# Editing a minibinder against biotin carboxyl carrier protein

The starting design was a 92-residue minibinder modelled against the bacterial biotin carboxyl carrier protein of acetyl-CoA carboxylase.

Target: MNFELDYIEKLVKLVSESDLTELTLEKGEEAIVVRKEKTVVQAQTIMPQAIAAAPAAAPAQSTAPAEEKKEDAPKGKPITSPMVGTFYLASSPGAKPFVEVGATVSTGQVVCIIEAMKLMNEIESEVSGKVTQICVKDGEAVEYGQVLMYVE

Starting binder: GPVRVKLIFDGGLVGLHMRVDPDGRVYIRLHRSPDATDADVARKLHSAERTLRRLIRIVPDPEMRRAIKEILAAFLIFKANMLAYLARRAHQ

Here is the predicted structure of the unmutated complex.
């Protein structure tokens, strides 16, 4: 790997001038890691009028869908595919599934992967709750907007 | 030897994590705080694209540069799908 000072300086400048917080370049057993921390002066953007009394256990972003329920038996909020691809419940064949029916998930938790070509799109749950149904089988093709699972 | 690249954009209301493994597969994950708007997401996606393109110009190692180009190619697919997804959701 190239460790010349000019190259390192360009990497550090890139990180400092962008919204990167970490850049890792590995080759073999050698690595360059450049990290950037946010300064304390950012505190005013963290001070929302949205009252810090909101529970931290459940970011409520998923509570905003004002969809009319058309079905008599919906089992919670749907998680849908943002793209056409292949649905996977685990990171690799034989690995433990990200989630199962009956499992509790947290907001930000990876629940599945939608694969298209070399892109492995890791889908996070936008809600906390219990997985009530997984609507797609592992390895099955999915369409854009298709419901993958429900969380209540 | 085997090449890995990871980029993490964790500042602000939208986080974006990207990596390429030695087999050429690119893992991308976007995290948004409840306060993030669709515009915040779009800005992060555009910024990440610019950063990837600059990084390709800086890195001299051909294998490393190819790996970053693989991230960019996958990221452009991810970005297009995400922007389309957001546009549909706003329409509903």
């Amino acid at each position: 790997m190239n460790f010349e000072l000019d190259y390192i300086e360009k990497l550090v400048k890139l990180v400092s001038e962008s919204d990167l917080t970490e850049l890792t370049l590995e080759k073999g057993e050698e690595a360059i890691v450049v990290r950037k921390e946010k300064t304390v002066v950012q505190a005013q953007t963290i001070m929302p009028q949205a009252i810090a009394a909101a529970p931290a256990a459940a970011p409520a972003q998923s509570t905003a869908p004002a969809e009319e329920k058309k079905e008599d038996a919906p089992k919670g909020k749907p998680i849908t595919s943002p793209m056409v691809g292949t649905f996977y419940l685990a990171s690799s064949p034989g690995a433990k599934p990200f989630v199962e029916v009956g499992a509790t998930v947290s907001t930000g938790q990876v629940v599945c992967i939608i694969e298209a070509m070399k892109l492995m799109n890791e889908i996070e749950s936008e809600v906390s709750g219990k997985v009530t149904q997984i609507c797609v089988k592992d390895g099955e093709a999915v369409e854009y907007g298709q419901v993958l699972m429900y969380v209540e | 030897g085997p090449v890995r690249v990871k980029l993490i954009f964790d500042g602000g209301l939208v986080g974006l994590h990207m990596r390429v493994d030695p087999d050429g597969r690119v893992y991308i994950r976007l995290h948004r705080s409840p306060d993030a708007t669709d515009a915040d997401v779009a800005r992060k996606l555009h910024s990440a694209e610019r950063t990837l393109r600059r990084l390709i110009r800086i890195v001299p190692d051909p294998e490393m540069r190819r790996a970053i180009k693989e991230i960019l190619a996958a990221f452009l697919i991810f970005k297009a799908n995400m922007l389309a997804y957001l546009a549909r959701r706003a329409h509903q």

The binder's first strand paired with target residues Thr21 to Glu26, and its third with target Lys118 to Glu122. Its first helix leaned on the target's helix around Leu14, while its second ran past target Leu119 and Tyr144.

All structures and binding effects here were computed, not measured. Each variant was built on the current lead, initially the starting design, and compared with it.

## E63Q and F78L

Binder Glu63 formed a salt bridge with target Lys27, and binder Phe78 rested against target Leu119 and Asn121. In this variant, predicted recognition of the target was intact, and the lead stayed. Both replacements only grazed their partners, so the contacts don't explain the tolerance.

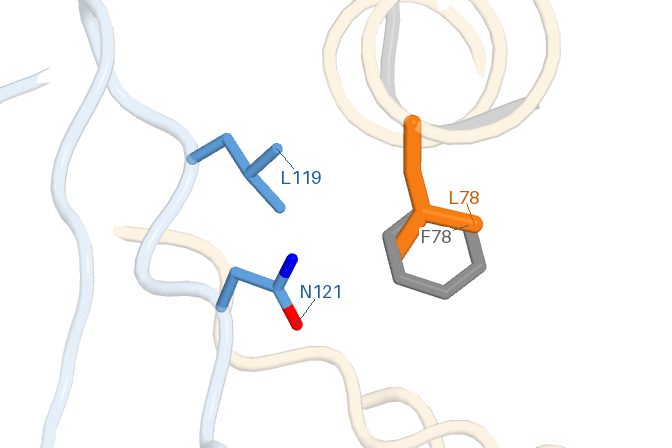
F78L beside target Leu119 and Asn121, with the old side chain gray, the new one orange and target residues blue. Here and below, any dashes link polar atoms that lie close in one sampled model; the description keeps to bonds found in a majority of the models.

## A74K

Binder Ala74, in the second helix, touched target Leu119. With A74K applied, predicted binding went up, making this the current lead. Lysine reached target Lys118 as well, and binder Asp23 and Arg25 also picked up that residue. Its long hydrocarbon stem probably covered surface that alanine could not.

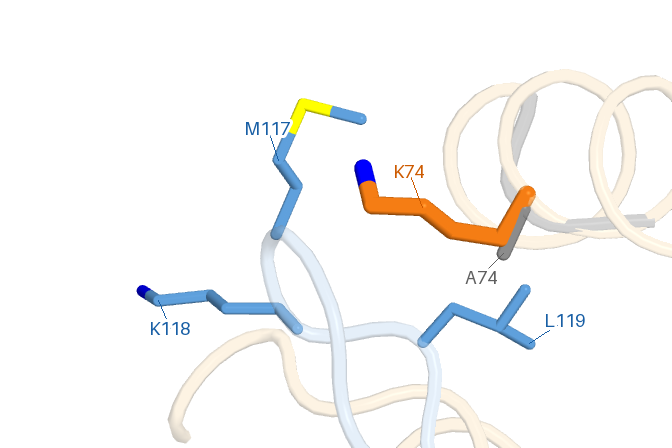
A74K with target Met117, Lys118 and Leu119.

## K6R and H31R

Binder Lys6 bridged to target Glu22 and lay against Thr24; binder His31 hydrogen-bonded to target Glu124. The predicted effect was a reduction in binding, and the pair was dropped. Arg6 kept the salt bridge and backbone pairing but lost the Thr24 packing, while Arg31 scarcely reached Glu124. Either loss could have mattered.

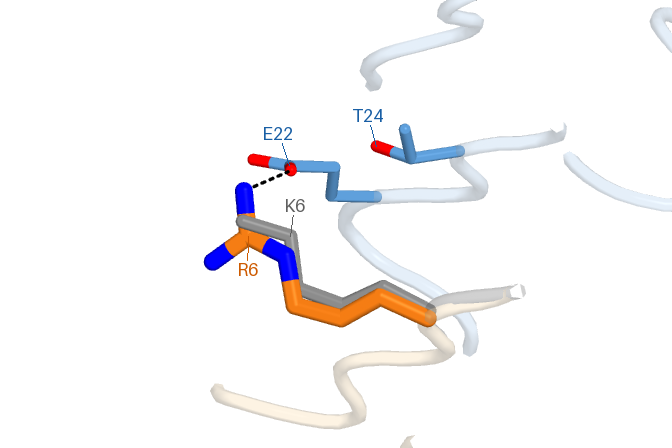
K6R with target Glu22 and Thr24.

## Y85F

Binder Tyr85 sat against target Pro82 and Tyr144, hydrogen-bonding to Thr80 and Tyr144. Predicted recognition held steady, leaving the lead unchanged. Phenylalanine lost those bonds but kept the packing, suggesting that the hydroxyl contributed little.

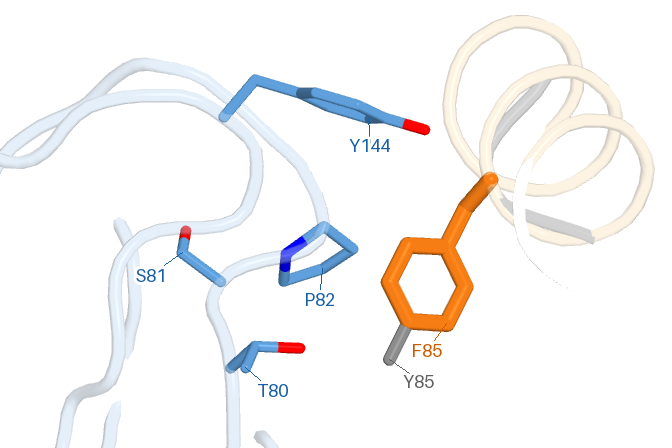
Y85F with target Thr80, Ser81, Pro82 and Tyr144.

## K6L

This edit put leucine in place of binder Lys6, the partner of target Glu22 and Thr24. Predicted binding stayed flat, and lysine remained. Only the backbone bond to Thr24 survived, so strand pairing apparently mattered more here than charge.

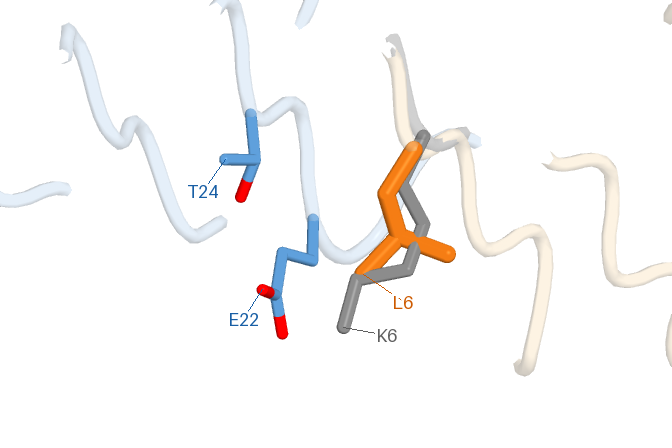
K6L with target Glu22 and Thr24.

## I28V and H31K

Binder Ile28 touched target Leu119 and paired through its backbone with Met120 and Glu122; binder His31 bonded to target Glu124. The computed effect was weaker binding, so neither edit was kept. Valine preserved its contacts, while lysine touched Glu124 without the hydrogen bond. Both His31 replacements had lost that bond, a possible cause, though neither was tested alone.

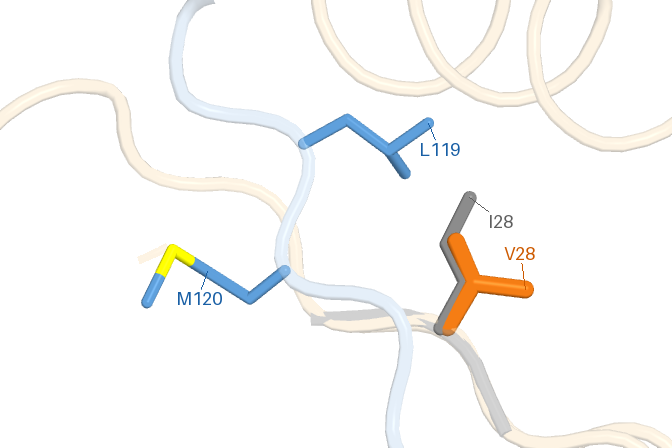
I28V with target Leu119 and Met120.

## R25L and R54E

Binder Arg25 lay across target Lys118 and Met120, while binder Arg54 touched target Leu14 and bridged to Glu17. Predicted recognition was poorer, and the lead stood. Leu25 no longer reached Met120, and Glu54 gave up the bridge while placing negative charge near Glu17. Lost packing, repulsion or both may have been responsible.

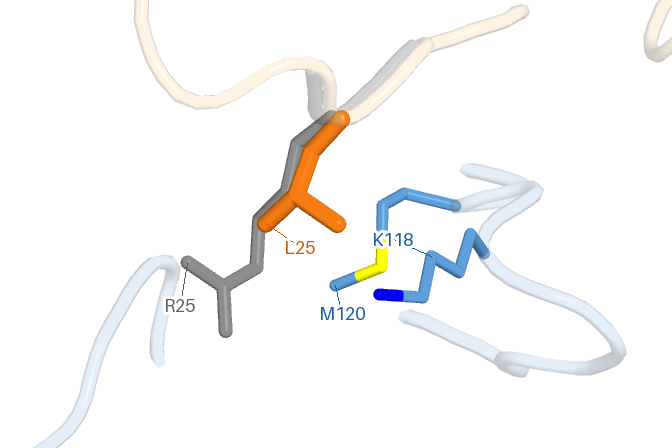
R25L with target Lys118 and Met120.

## D23S and L30R

Binder Asp23 made a hydrogen bond involving backbone with target Lys118, and binder Leu30 brushed target Glu124. With both edits applied, predicted binding went down, and they were discarded. Serine kept the bond and arginine added a salt bridge to target Glu126, so the contacts offer no explanation.

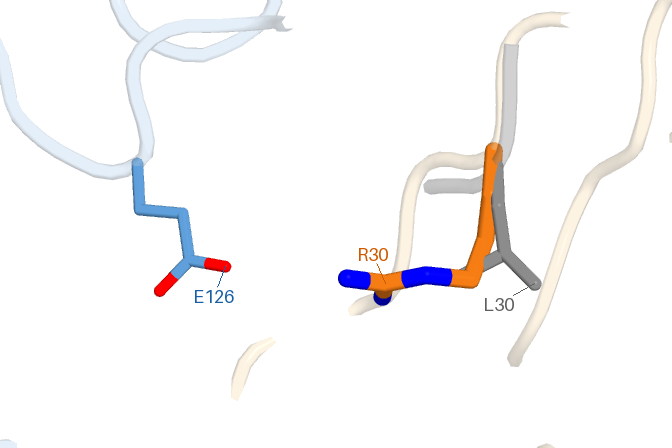
L30R with target Glu126.

## I28Q

Binder Ile28, on the third strand, nestled against target Leu119. The predicted effect of glutamine was a large reduction in binding, so isoleucine stayed. Gln28 kept the strand pairing and added a hydrogen bond to target Asn121, but binder Asp23 and Arg25 lost their hold on the target. A polar amide probably suited this greasy spot badly and unsettled the neighboring turn.

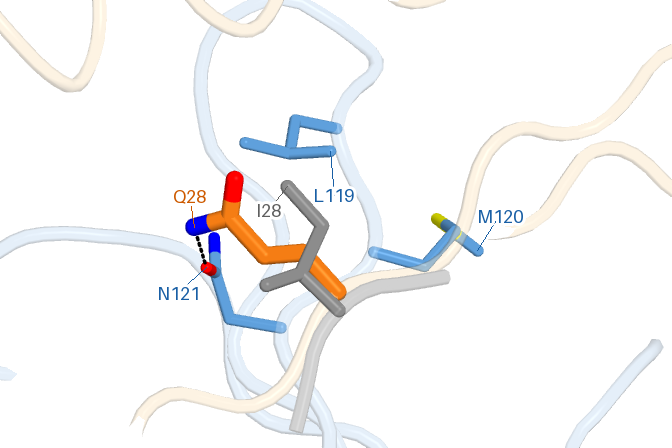
I28Q with target Leu119, Met120 and Asn121.

## H17Y and K44L

Binder His17 had no consistent target contact, and binder Lys44 formed a salt bridge with target Asp19. Predicted recognition was better, and this variant became the current lead.

Tyr17 also stayed clear of the target, while Leu44 touched Asp19 without the bridge. Binder Asp10 traded its bond to target Thr21 for backbone pairing with Asp19, binder Thr51 reached target Ser18, and binder Arg29 bridged to target Glu122. The binder may have settled more snugly, but neither edit can be credited alone.

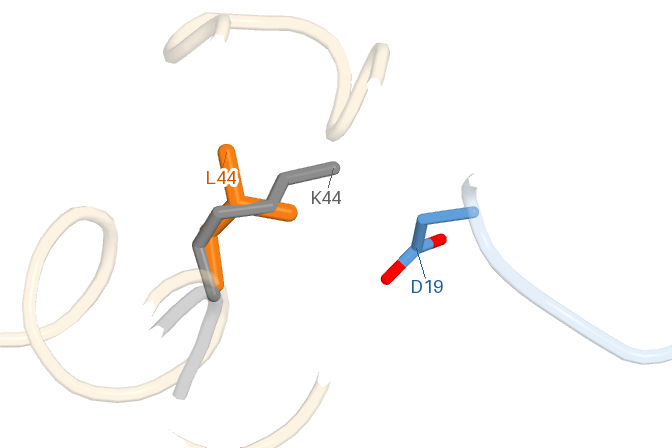
K44L with target Asp19.

## F78L

Binder Phe78, still against target Leu119 and Asn121, was now changed by itself. Predicted binding fell, and phenylalanine was retained. Leucine again hardly met either residue, and binder Arg89 lost its bridge to target Glu126. The larger ring likely filled this space better, though the earlier tolerance alongside E63Q suggests that the cost depended on context.

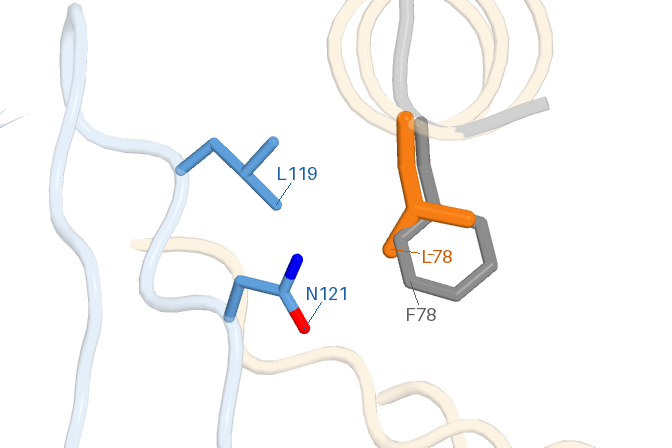
F78L with target Leu119 and Asn121.

## D10G

Binder Asp10 paired with the backbone of target Asp19 and also contacted Lys38. The predicted effect was neutral, so the lead was unchanged. Glycine lost Lys38 but kept the pairing, which needs no side chain and was probably the more useful contact.

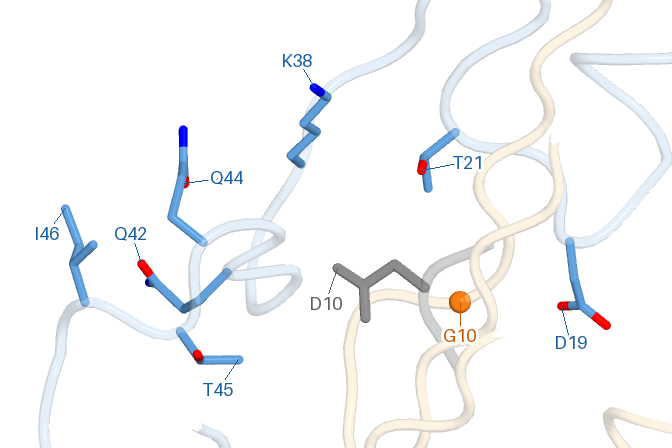
D10G with target Asp19, Thr21, Lys38 and nearby residues.

## F9L and R89L

Binder Phe9 covered target Asp19 and Leu20, and binder Arg89 bridged to target Glu126. Predicted recognition was preserved, and the lead stayed. Leu9 kept both partners, while Leu89 made no lasting contact. A smaller hydrophobe seemed sufficient at 9 and the outlying bridge dispensable, although contacts also shifted elsewhere.

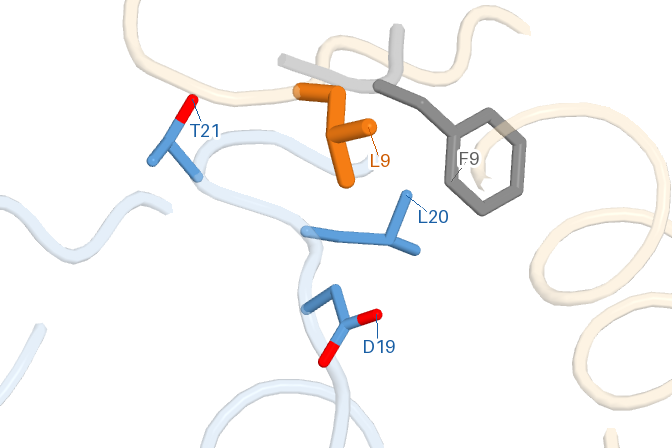
F9L with target Asp19, Leu20 and Thr21.

## Y17E and R54K

Binder Tyr17 stood clear of the target, while binder Arg54 met target Leu14 and Glu17. Predicted binding stayed level, and neither edit was adopted. Position 17 remained out of contact, and Lys54 kept Leu14 but lost the salt bridge. Losing that bridge was therefore unlikely to be the whole explanation for the R25L and R54E result.

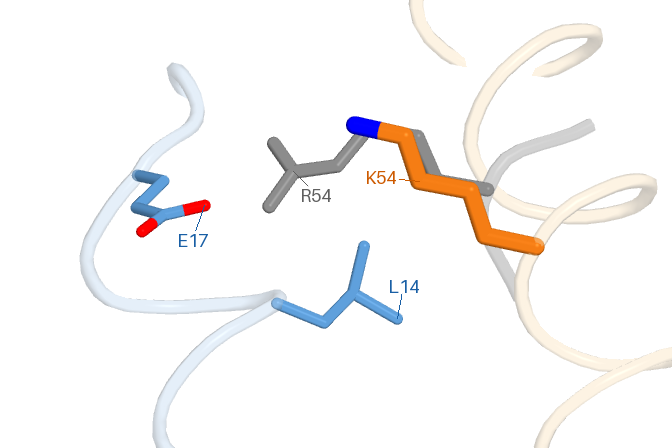
R54K with target Leu14 and Glu17.

## K6R

Binder Lys6, still engaging target Glu22 and Thr24, became arginine without an accompanying edit. The computed effect on binding was neutral, and lysine stayed. Arginine reproduced all its contacts. This pointed to H31R as the earlier liability, though the lead had changed in between.

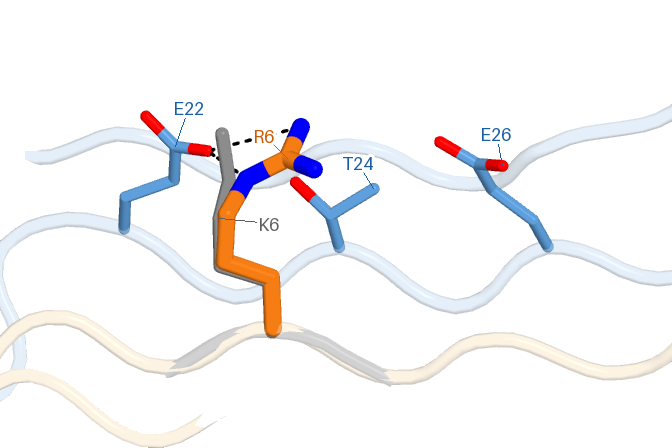
K6R with target Glu22, Thr24 and Glu26.

## L7I and V59A

Binder Leu7 sat against target Leu20 and Leu23, and binder Val59 against target Tyr7. Predicted recognition was much the same, and the lead held. Isoleucine kept both leucine contacts, while alanine largely let go of Tyr7. Binder Ile58 and Pro60 still covered that ring, perhaps making valine redundant.

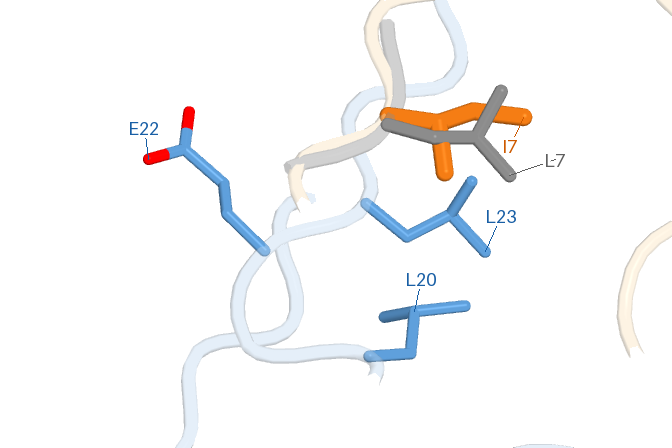
L7I with target Leu20, Glu22 and Leu23.

## A84E

Binder Ala84 made a hydrogen bond involving backbone with target Tyr144. With glutamate there, predicted binding stayed flat, and alanine remained. Glu84 found no stable partner, suggesting that this edge contact carried little weight.

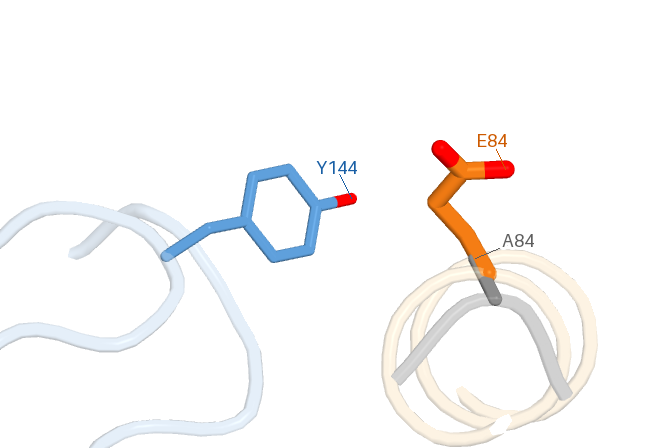
A84E with target Tyr144.

## What this target wants

The best design carried H17Y, K44L and A74K. It was predicted to bind better than the start, with a confidently modelled interface.

Final binder: GPVRVKLIFDGGLVGLYMRVDPDGRVYIRLHRSPDATDADVARLLHSAERTLRRLIRIVPDPEMRRAIKEILAKFLIFKANMLAYLARRAHQ

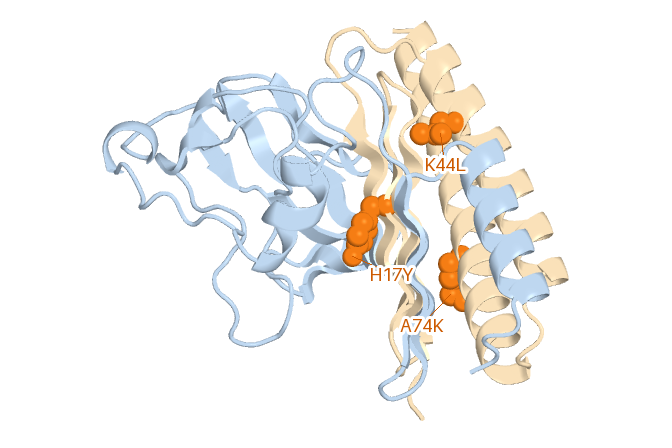
The final complex, with the target pale blue, the binder pale orange and side chains changed from the start as orange spheres.

The predictions favor backbone pairing along both target strands, supported by nonpolar packing. Around target Leu119, they favor hydrophobic isoleucine at binder position 28, a long side chain such as lysine at 74 and, depending on context, phenylalanine at 78. Hydrophobes at binder positions 7 and 9 cover target Leu20, with some freedom of shape. Binder Leu55 and Ile58 cover target Leu14, but were never varied.

Leu44 with Tyr17 is favored as a pair. Binder His31, facing target Glu124, and Arg25, over target Met120, look worth keeping, though that evidence comes from paired edits. Binder positions 6, 10, 84 and 89 appear forgiving, as does losing the hydroxyl at 85.

The clearest thing to avoid is polar glutamine at binder position 28, with an acid at 54 a more tentative risk. An added salt bridge or hydrogen bond was no guarantee of better predicted binding.